# Side-chain replacements in a minibinder against a Pseudomonas OmpA-like domain-containing protein

The target was an OmpA-like domain-containing protein from Pseudomonas.

Target sequence: MRLDSLSLFGTGSARLKPGSTKVLVNALVGIKAQPGWLIVIAGHTDATGDAGHNVQLSRARAAAVHEWMRHMGDIPDSCFAVQGFGASQPVASNDTEAGRAANRRVDIRLVPEVGACVLPTPGPDVQPPVAFRDIHVLREGASHGNSGLSVAER

Starting binder sequence: QTERDALYEFFSRAMLGFRGLTFHDDGTVTLTYSTDGEEWDEEDWSFTELIRVRDRLLAFRRRR

A model of the two together, with the target as the first chain:
């Protein structure tokens, strides 16, 4: 599966842009979290600019897609691998703008890997209303750490 | 309305950096979020599109 970076990011950015949600939902529902399989998210750039920066940018873009899918799909981290290749794996010529646009992408692949994707055992959750309702009430006062700031620094 | 509350509840739990849903009289909904915790983005959706997305994600999460 190949996602066009123009649909997801601004130029030189790893920040998911407005409108990316539709692209990402369609990608997410087209994959499957399965024990023994990795969802490999690989970022790529065109050959313009600094090669070292391009590796970092491509990795950051793959990481942004990974984090979005982990949350929206409620998928464990053990199901994912994140890679950034910069410009080292082109799929088209870097001598034309059309080729460069094709190289600016995020690829998503399922790869067999023993021990990958440790999924929690699902309970009988068709009707989990009472426990959920109690959790809702408790959540009003159950913030932890820096009182709802709850950023990555925790 | 109950459907608006259900949409808010779903996206507030599921979406990284969720900030809000604003429902407009013309049937559009503005989704506000921040992926980096510093700058906020907005996306405009039709109400019907947003319901469809929520339903697709609920079905996916049940089968994942």
């Amino acid at each position: 599966m190949r996602l066009d970076s123009l649909s997801l990011f601004g130029t030189g950015s790893a920040r998911l842009k407005p409108g990316s949600t539709k692209v990402l939902v369609n990608a997410l529902v087209g994959i499957k979290a399965q024990p023994g399989w990795l969802i490999v998210i690989a970022g790529h750039t065109d050959a313009t600019g600094d090669a070292g920066h391009n590796v970092q940018l491509s990795r950051a873009r793959a990481a942004a897609v990974h984090e979005w899918m982990r949350h929206m799909g409620d998928i464990p981290d053990s199901c994912f691998a994140v890679q950034g290749f910069g410009a080292s794996q082109p799929v088209a010529s870097n001598d034309t703008e059309a080729g460069r646009a094709a190289n600016r992408r995020v690829d998503i692949r399922l790869v067999p890997e023993v021990g990958a994707c440790v999924l929690p055992t699902p309970g009988p959750d068709v009707q989990p209303p009472v426990a959920f309702r109690d959790i809702h009430v408790l959540r009003e006062g159950a913030s932890h750490g820096n009182s709802g700031l709850s950023v990555a620094e925790r | 309305q109950t459907e608006r509350d259900a949409l808010y509840e779903f996206f507030s739990r599921a979406m990284l950096g969720f900030r809000g849903l604003t429902f407009h009289d013309d049937g559009t909904v503005t989704l506000t979020y921040s992926t980096d915790g510093e700058e906020w983005d907005e996306e405009d959706w039709s109400f019907t599109e947003l319901i469809r997305v929520r339903d697709r994600l609920l079905a996916f999460r049940r089968r994942r």

All structures and outcomes here were predicted computationally, and none was measured experimentally.

## Strand 3 and the helices

The first variant carried E43L in binder strand 3, where the glutamate had rested against target P18 and G19 and hydrogen-bonded to T21 and the backbone of G19, S20 and T21. In the prediction, it seemed to bind far less strongly than its parent, the starting design. It could not be placed reliably on the target, probably because leucine cannot form those hydrogen bonds.

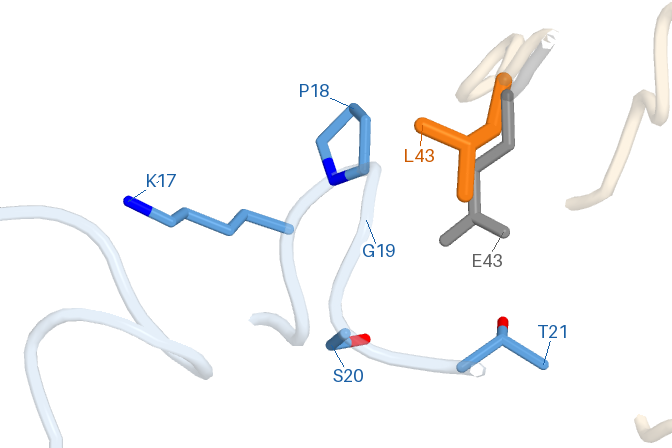
E43L near target P18, G19, S20 and T21, overlaid on the parent's pose, with the old side chain gray, the new one orange and target residues blue. Dashes in these pictures mark polar contacts in a single prediction; the description keeps to bonds found in a majority of the models.

In E9V+R56L+R64T, binder E9 had lacked a steady partner, R56 had hydrogen-bonded to target N26 and touched V29, and R64 had formed a salt bridge with target D74 and backbone hydrogen bonds to G73 and D74. The variant showed reduced predicted binding. No dependable complex emerged. Losing the arginines' polar contacts was a plausible cause, although no replacement was tested alone.

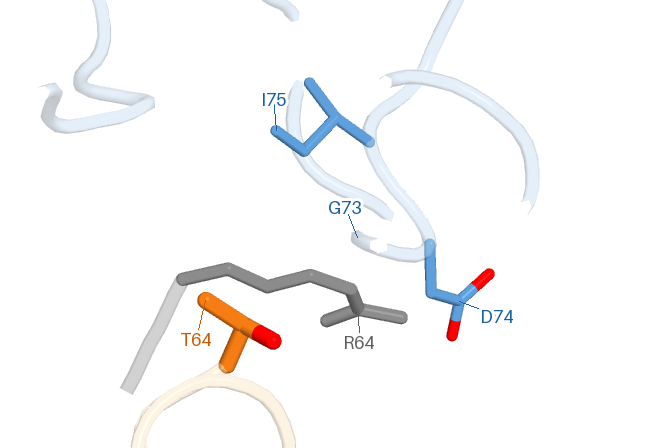
R64T beside target G73, D74 and I75.

M15G+E43F+L57F altered binder residues that had contacted target M72, the P18 to T21 segment and V25, respectively. Against the parent, this variant lost heavily on predicted affinity. Its placement was uncertain. Phenylalanine, like leucine, could not supply the hydrogen bonds of binder E43, though the other replacements may also have contributed.

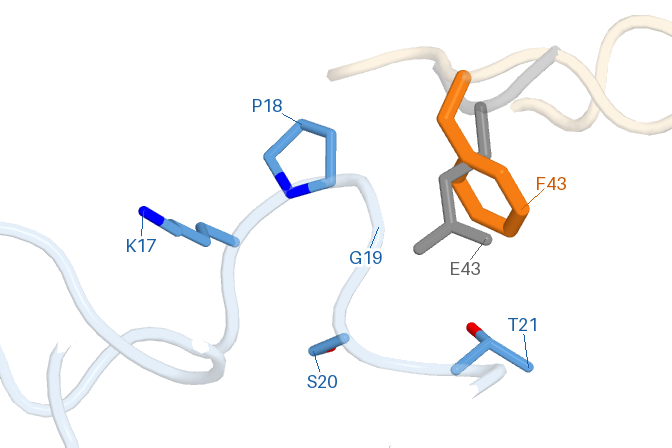
E43F overlaid on the parent's pose, near target K17 to T21.

R13W+L16H+R64T changed binder R13, which had grazed target F132, binder L16, which had leaned on target H71, and the arginine paired with target D74. Compared with the parent, the variant was predicted to bind more weakly. It had no well-defined pose, and the missing salt bridge was again a possible reason. The starting design remained the parent.

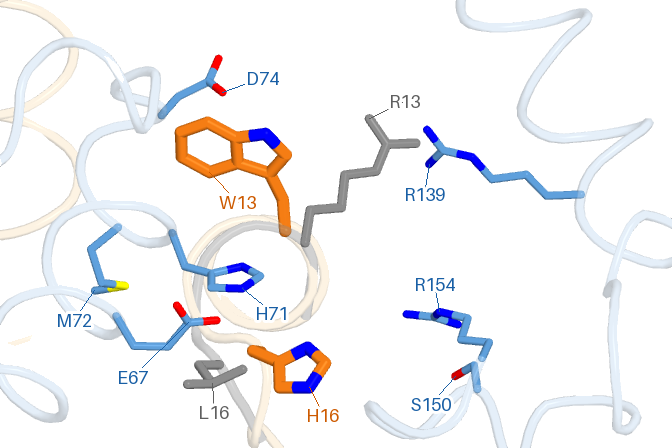
R13W and L16H overlaid on the parent's pose, with target residues including H71, M72 and D74.

## The loop before strand 3 and the C-terminal end

E38K reversed the charge of a binder loop residue that had made no lasting target contact. The variant seemed, as modelled, to bind more strongly, and it became the parent. K38 had no steady partner either, but the binder shifted: its T35 and E39 settled against target L16 and R15, while its E43 and V53 lost their packing with target G19 and V25. Reducing the loop's negative charge may have favored this position, although the contacts offered no direct explanation.

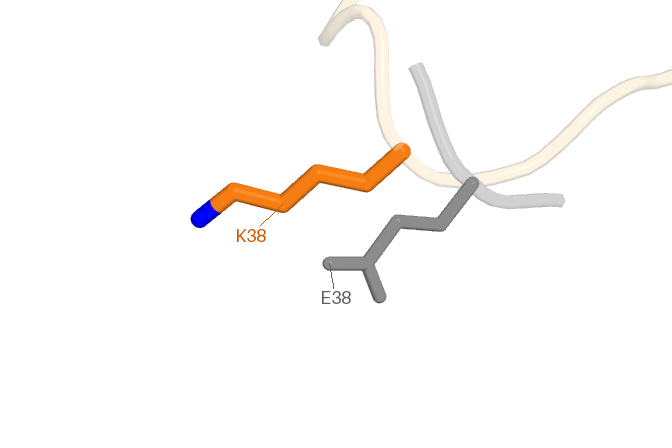
E38K with the earlier binder overlaid on the new pose and no target residue close enough to draw.

R61F replaced an arginine in binder helix 2 that had hydrogen-bonded to the backbone of target H71 and M72 and lain against D74. The variant showed greatly reduced predicted binding. No reliable pose was found. The arginine probably engaged backbone carbonyls at the end of the target helix, which a phenyl ring cannot do.

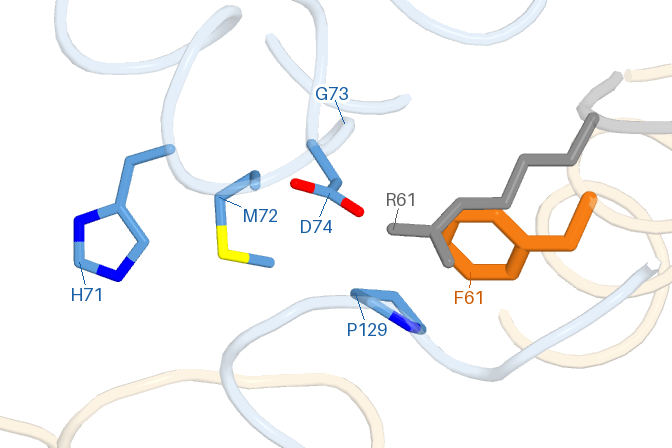
R61F near target H71, M72, G73 and D74.

In R4K+E9A+R64L, binder R4 and R64 had formed salt bridges with target E140 and D74, while E9 had been unengaged. Against the parent, the variant lost on predicted affinity. K4 and A9 had no stable partners, L64 touched target I75, and a shift brought binder V53 and L57 against target V25 and M72. The added nonpolar contact apparently failed to repay the lost polar interactions.

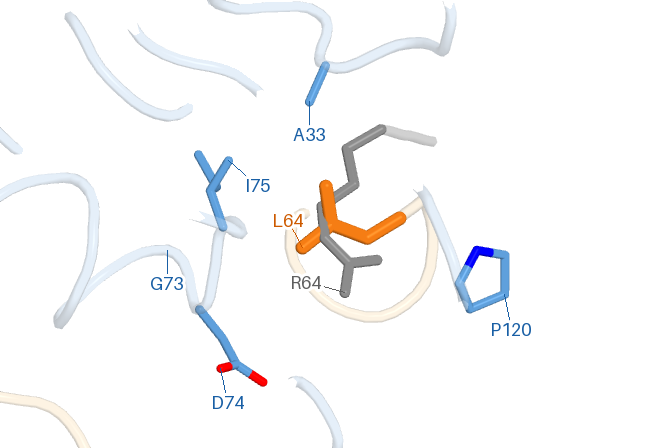
R64L with target A33, G73, D74 and I75.

## Around target R15 and P18

Y8F+Y33R+E39K changed binder Y8, which had brushed target L138, Y33, which had brushed target K17 and P18, and E39, which had formed a salt bridge with target R15. Relative to the parent, the variant was predicted to bind much more weakly. Its position was unresolved. Added positive charge near target R15 and K17 may have been repulsive.

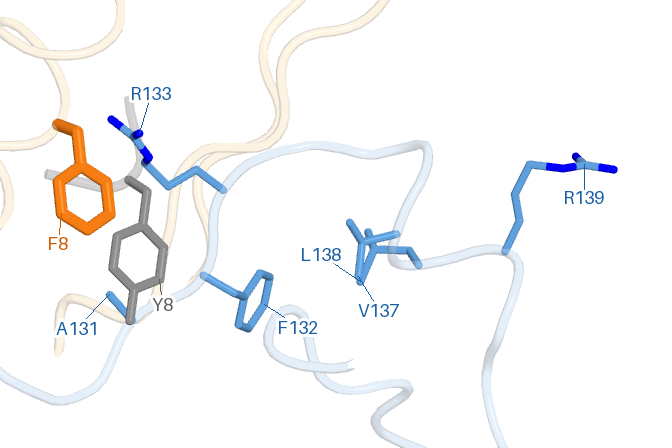
Y8F among target F132, R133, V137 and L138.

T35Q lengthened a binder loop residue that had rested on target L16. The modelled variant seemed to bind far less strongly than the parent. Q35 lay against target R15 instead, and the binder moved, bringing its W40 to target P18 and its E42 to target G19. Binder E39 and D41 lost their salt bridges to R15, which likely outweighed those gains in this background.

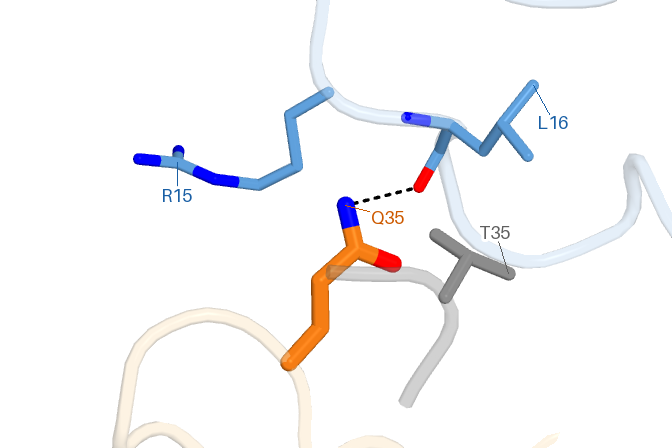
T35Q beside target R15 and L16, with the earlier binder overlaid on the new pose.

D41F replaced an aspartate in binder strand 3 that had paired with target R15 and touched P18. The variant showed sharply reduced computed binding. F41 still touched P18, but the salt bridge was gone, and in the shifted pose binder T35 left target L16. Charge therefore appeared more useful here than nonpolar surface.

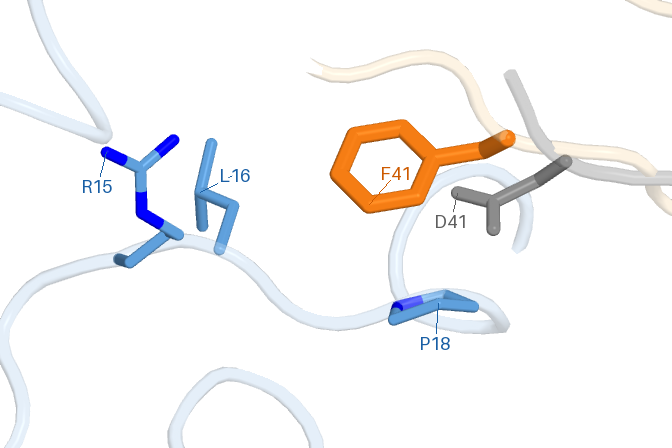
D41F with target R15, L16 and P18.

In H24Y+T35Q+E39T+E42R, binder H24 had lacked a regular partner, while T35 had touched target L16, E39 had paired with target R15 and E42 had grazed target P18. Against the parent, the variant won on predicted affinity, and all four replacements were carried forward. Q35 lay along target R15 and L16 and hydrogen-bonded to the L16 backbone, and T39 hydrogen-bonded to R15. Y24 skimmed target A142 and L149, while R42 sat near the like-charged target R154. As the pose shifted, binder Y8 met target I135 and binder D41 left target P18. Since T35Q alone had been harmful, the glutamine's fit probably depended on the accompanying replacements.

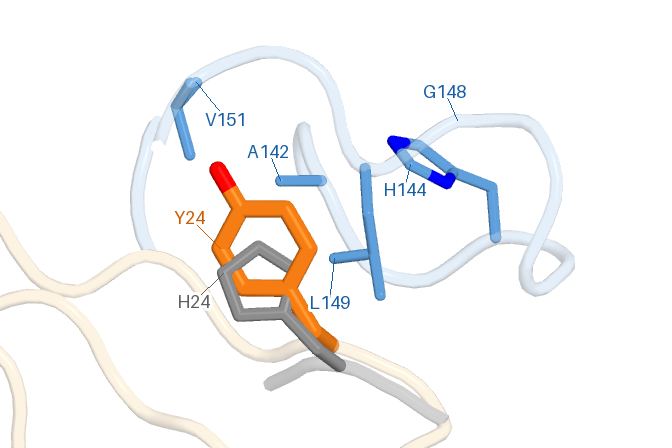
H24Y near target A142, H144 and L149.

R13K+F18Y+Q35D+R63K replaced that glutamine along with binder R13, which had brushed target P128, F18, which had no steady contact, and R63, which had hydrogen-bonded to the backbone of target V29. Set beside the new parent, the variant was expected to bind far more weakly. It gave no trustworthy pose. Aspartate is shorter than glutamine and lacks its hydrogen-bond donor, so it may have failed to hold the target L16 backbone.

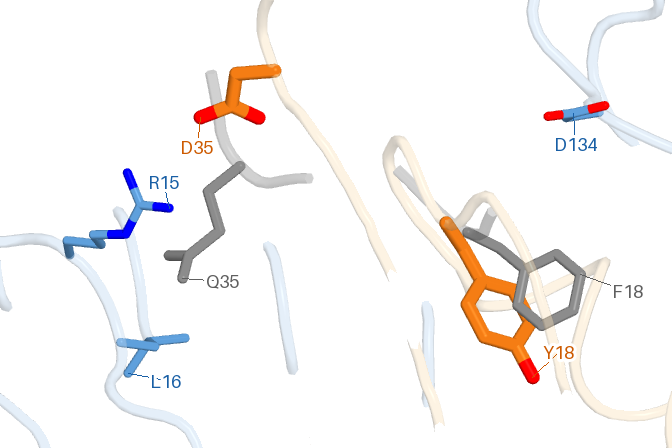
Q35D and F18Y overlaid on the parent's pose, with target R15, L16 and D134.

In L21M+R42K+E43M+W45F, binder L21 had been unengaged and R42 had lain near target R154. Binder E43 had touched target P18 and hydrogen-bonded to T21, and W45 had covered target T21 and K22. By prediction, the variant seemed to bind much less strongly than the parent. As with the earlier nonpolar replacements of E43, no settled pose emerged, suggesting a need for its polar group. The smaller ring at position 45 may have added to the loss.

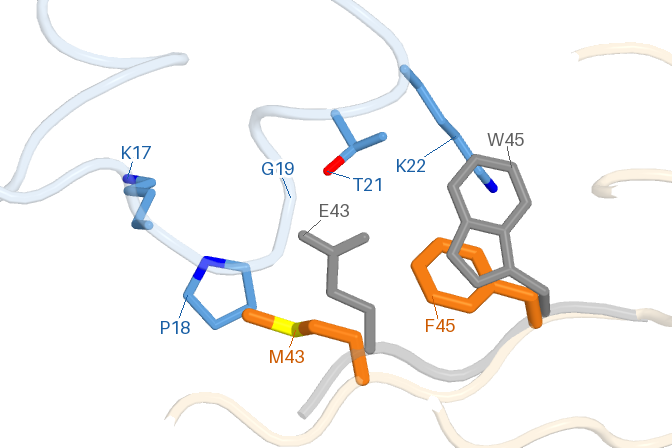
E43M and W45F overlaid on the parent's pose, near target P18, T21 and K22.

## Helix 1, strand 1 and the hydrophobic contacts

Y8V shortened a residue in binder helix 1 that had touched target I135 and hydrogen-bonded to the D134 backbone. The variant showed essentially unchanged predicted binding, and the parent was kept. The pose shifted and V8 made no persistent contact, implying that the tyrosine's interactions contributed little.

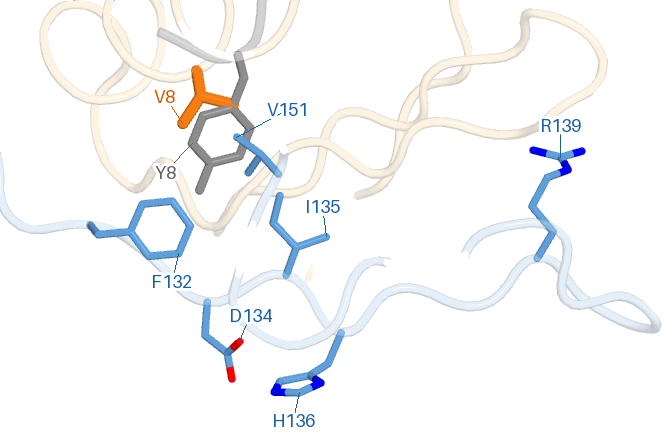
Y8V near target F132, D134 and I135.

Y8F+L16F+F60H changed the same tyrosine, binder L16 beside target H71, and binder F60, which had nestled among target L28, V29, G73 and I75. Against the parent, the variant lost heavily on computed affinity. F8 grazed target R133 and D134, and F16 stayed on H71. H60 kept target L28 and V29 and hydrogen-bonded to the L28 and I31 backbone, but left G73 and I75. In the shifted pose, binder R64 also lost its hydrogen bond to G73. Given the tolerance of Y8V, a polar ring in the hydrophobic site at position 60 was a likely but unproven cause.

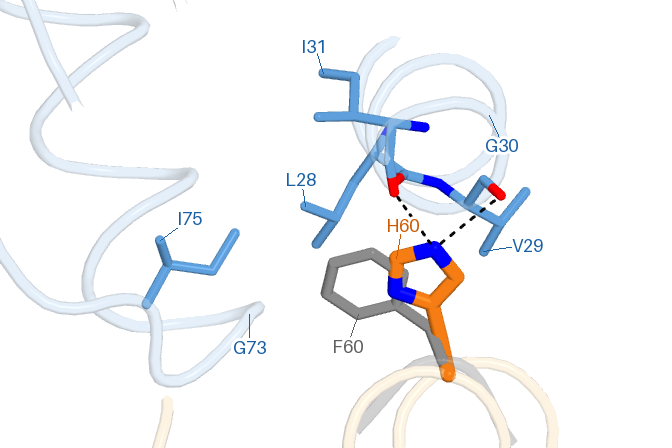
F60H among target L28, V29, I31, G73 and I75.

D5E+A6R+E9D altered binder helix 1 residues that had all lacked consistent target contacts. Compared with the parent, the variant was predicted to bind more tightly, and it became the parent. E5 reached target F132, while R6 and D9 remained unengaged. The longer glutamate may have helped, but its effect was not separated from the others.

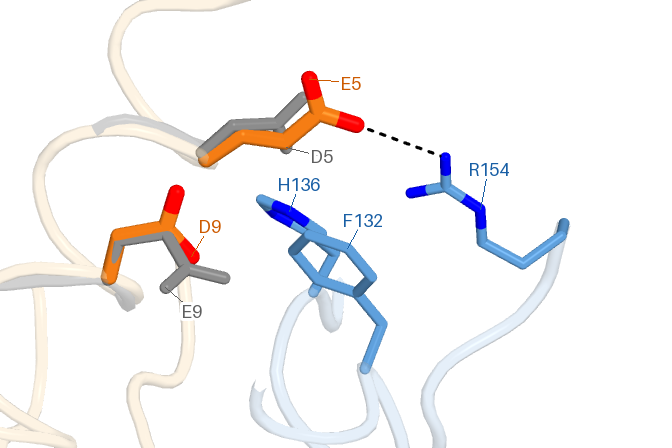
D5E and E9D near target F132, H136 and R154, with the earlier binder overlaid on the new pose.

In L16P+F23L+D25E+R42D, binder L16 had rested on target H71, while F23, D25 and R42 had only skimmed target I135 to L138, L138 and P18, respectively. The variant seemed to bind less strongly than the parent in the prediction. P16 kept H71, E25 met target L149, L23 brushed target L149 and V151, and D42 brushed target P18 and R139. Binder Y24 lost its packing against target A142, which may have contributed, as may proline's constraint on the loop.

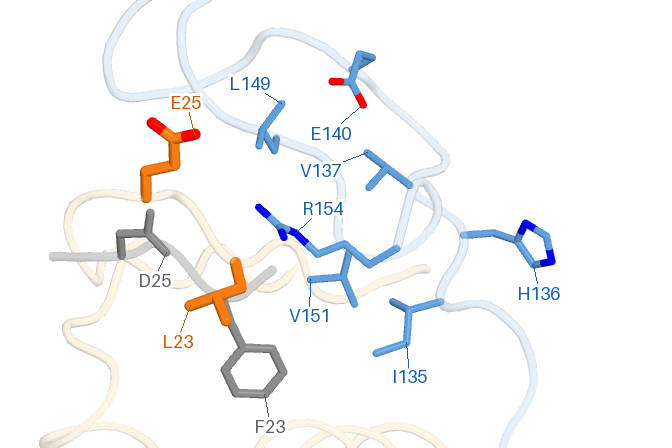
D25E and F23L with target residues including I135, V137, L149 and V151.

D9Q removed the charge from a binder helix 1 residue that had no steady partner. The variant showed reduced predicted binding. Q9 lay against target P129 and V130 and hydrogen-bonded to the V130 backbone, but binder Y24 again lost target A142. That loss, or the missing negative charge, may have outweighed the new contacts.

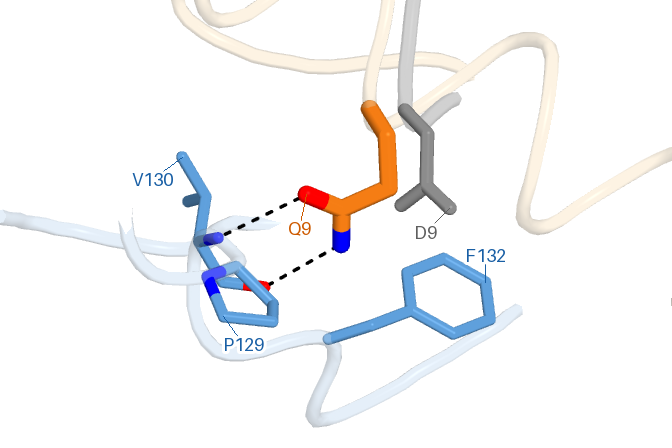
D9Q beside target P129, V130 and F132.

## The whole interface

The best design carried D5E+A6R+E9D+H24Y+T35Q+E38K+E39T+E42R. It was predicted to bind far more strongly than the starting design, with a confidently modelled interface.

Final binder sequence: QTERERLYDFFSRAMLGFRGLTFYDDGTVTLTYSQDGKTWDREDWSFTELIRVRDRLLAFRRRR

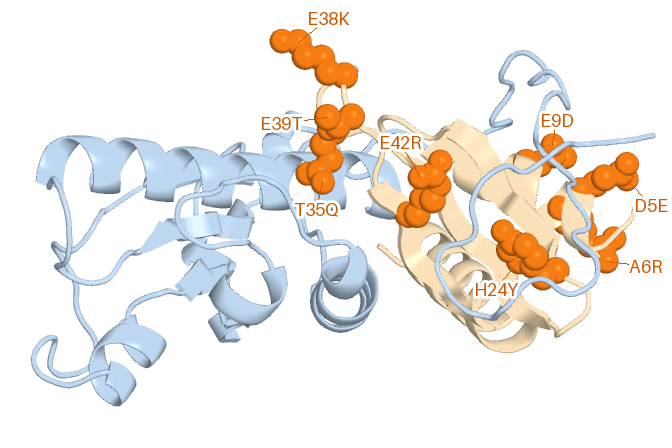
The final complex, with the target pale blue, the binder pale orange and side chains that differ from the start as orange spheres.

The predictions favored a polar binder edge along target R15 to T21. Acidic D36 and D41 paired with R15, T39 hydrogen-bonded to it, and E43 hydrogen-bonded to T21. Binder Q35 held the target L16 backbone, but was favored only when introduced with other replacements.

At the center, the preferred designs kept a nonpolar aromatic ring, binder F60, among target L28, V29 and I75, with the arginines R61 and R64 bonding to the target's H71 to D74 segment. Binder W45, V53 and L57 covered target T21, K22 and V25, flanked by E49 and R56 on target K22 and N26, while binder F11, M15 and L16 covered target H71 and M72. Most of these positions were not tested singly. At the periphery, binder E5 on target F132 and binder Y24 on target A142 accompanied the best predicted binding, whereas Y8 appeared dispensable.

The predictions disfavored nonpolar side chains at binder positions 41, 43 and 61. Every variant that removed R64 or the acid at position 9 also fared worse, as did the one with histidine at position 60, although most of these carried other replacements too. New contacts generally did not make up for lost salt bridges or backbone hydrogen bonds.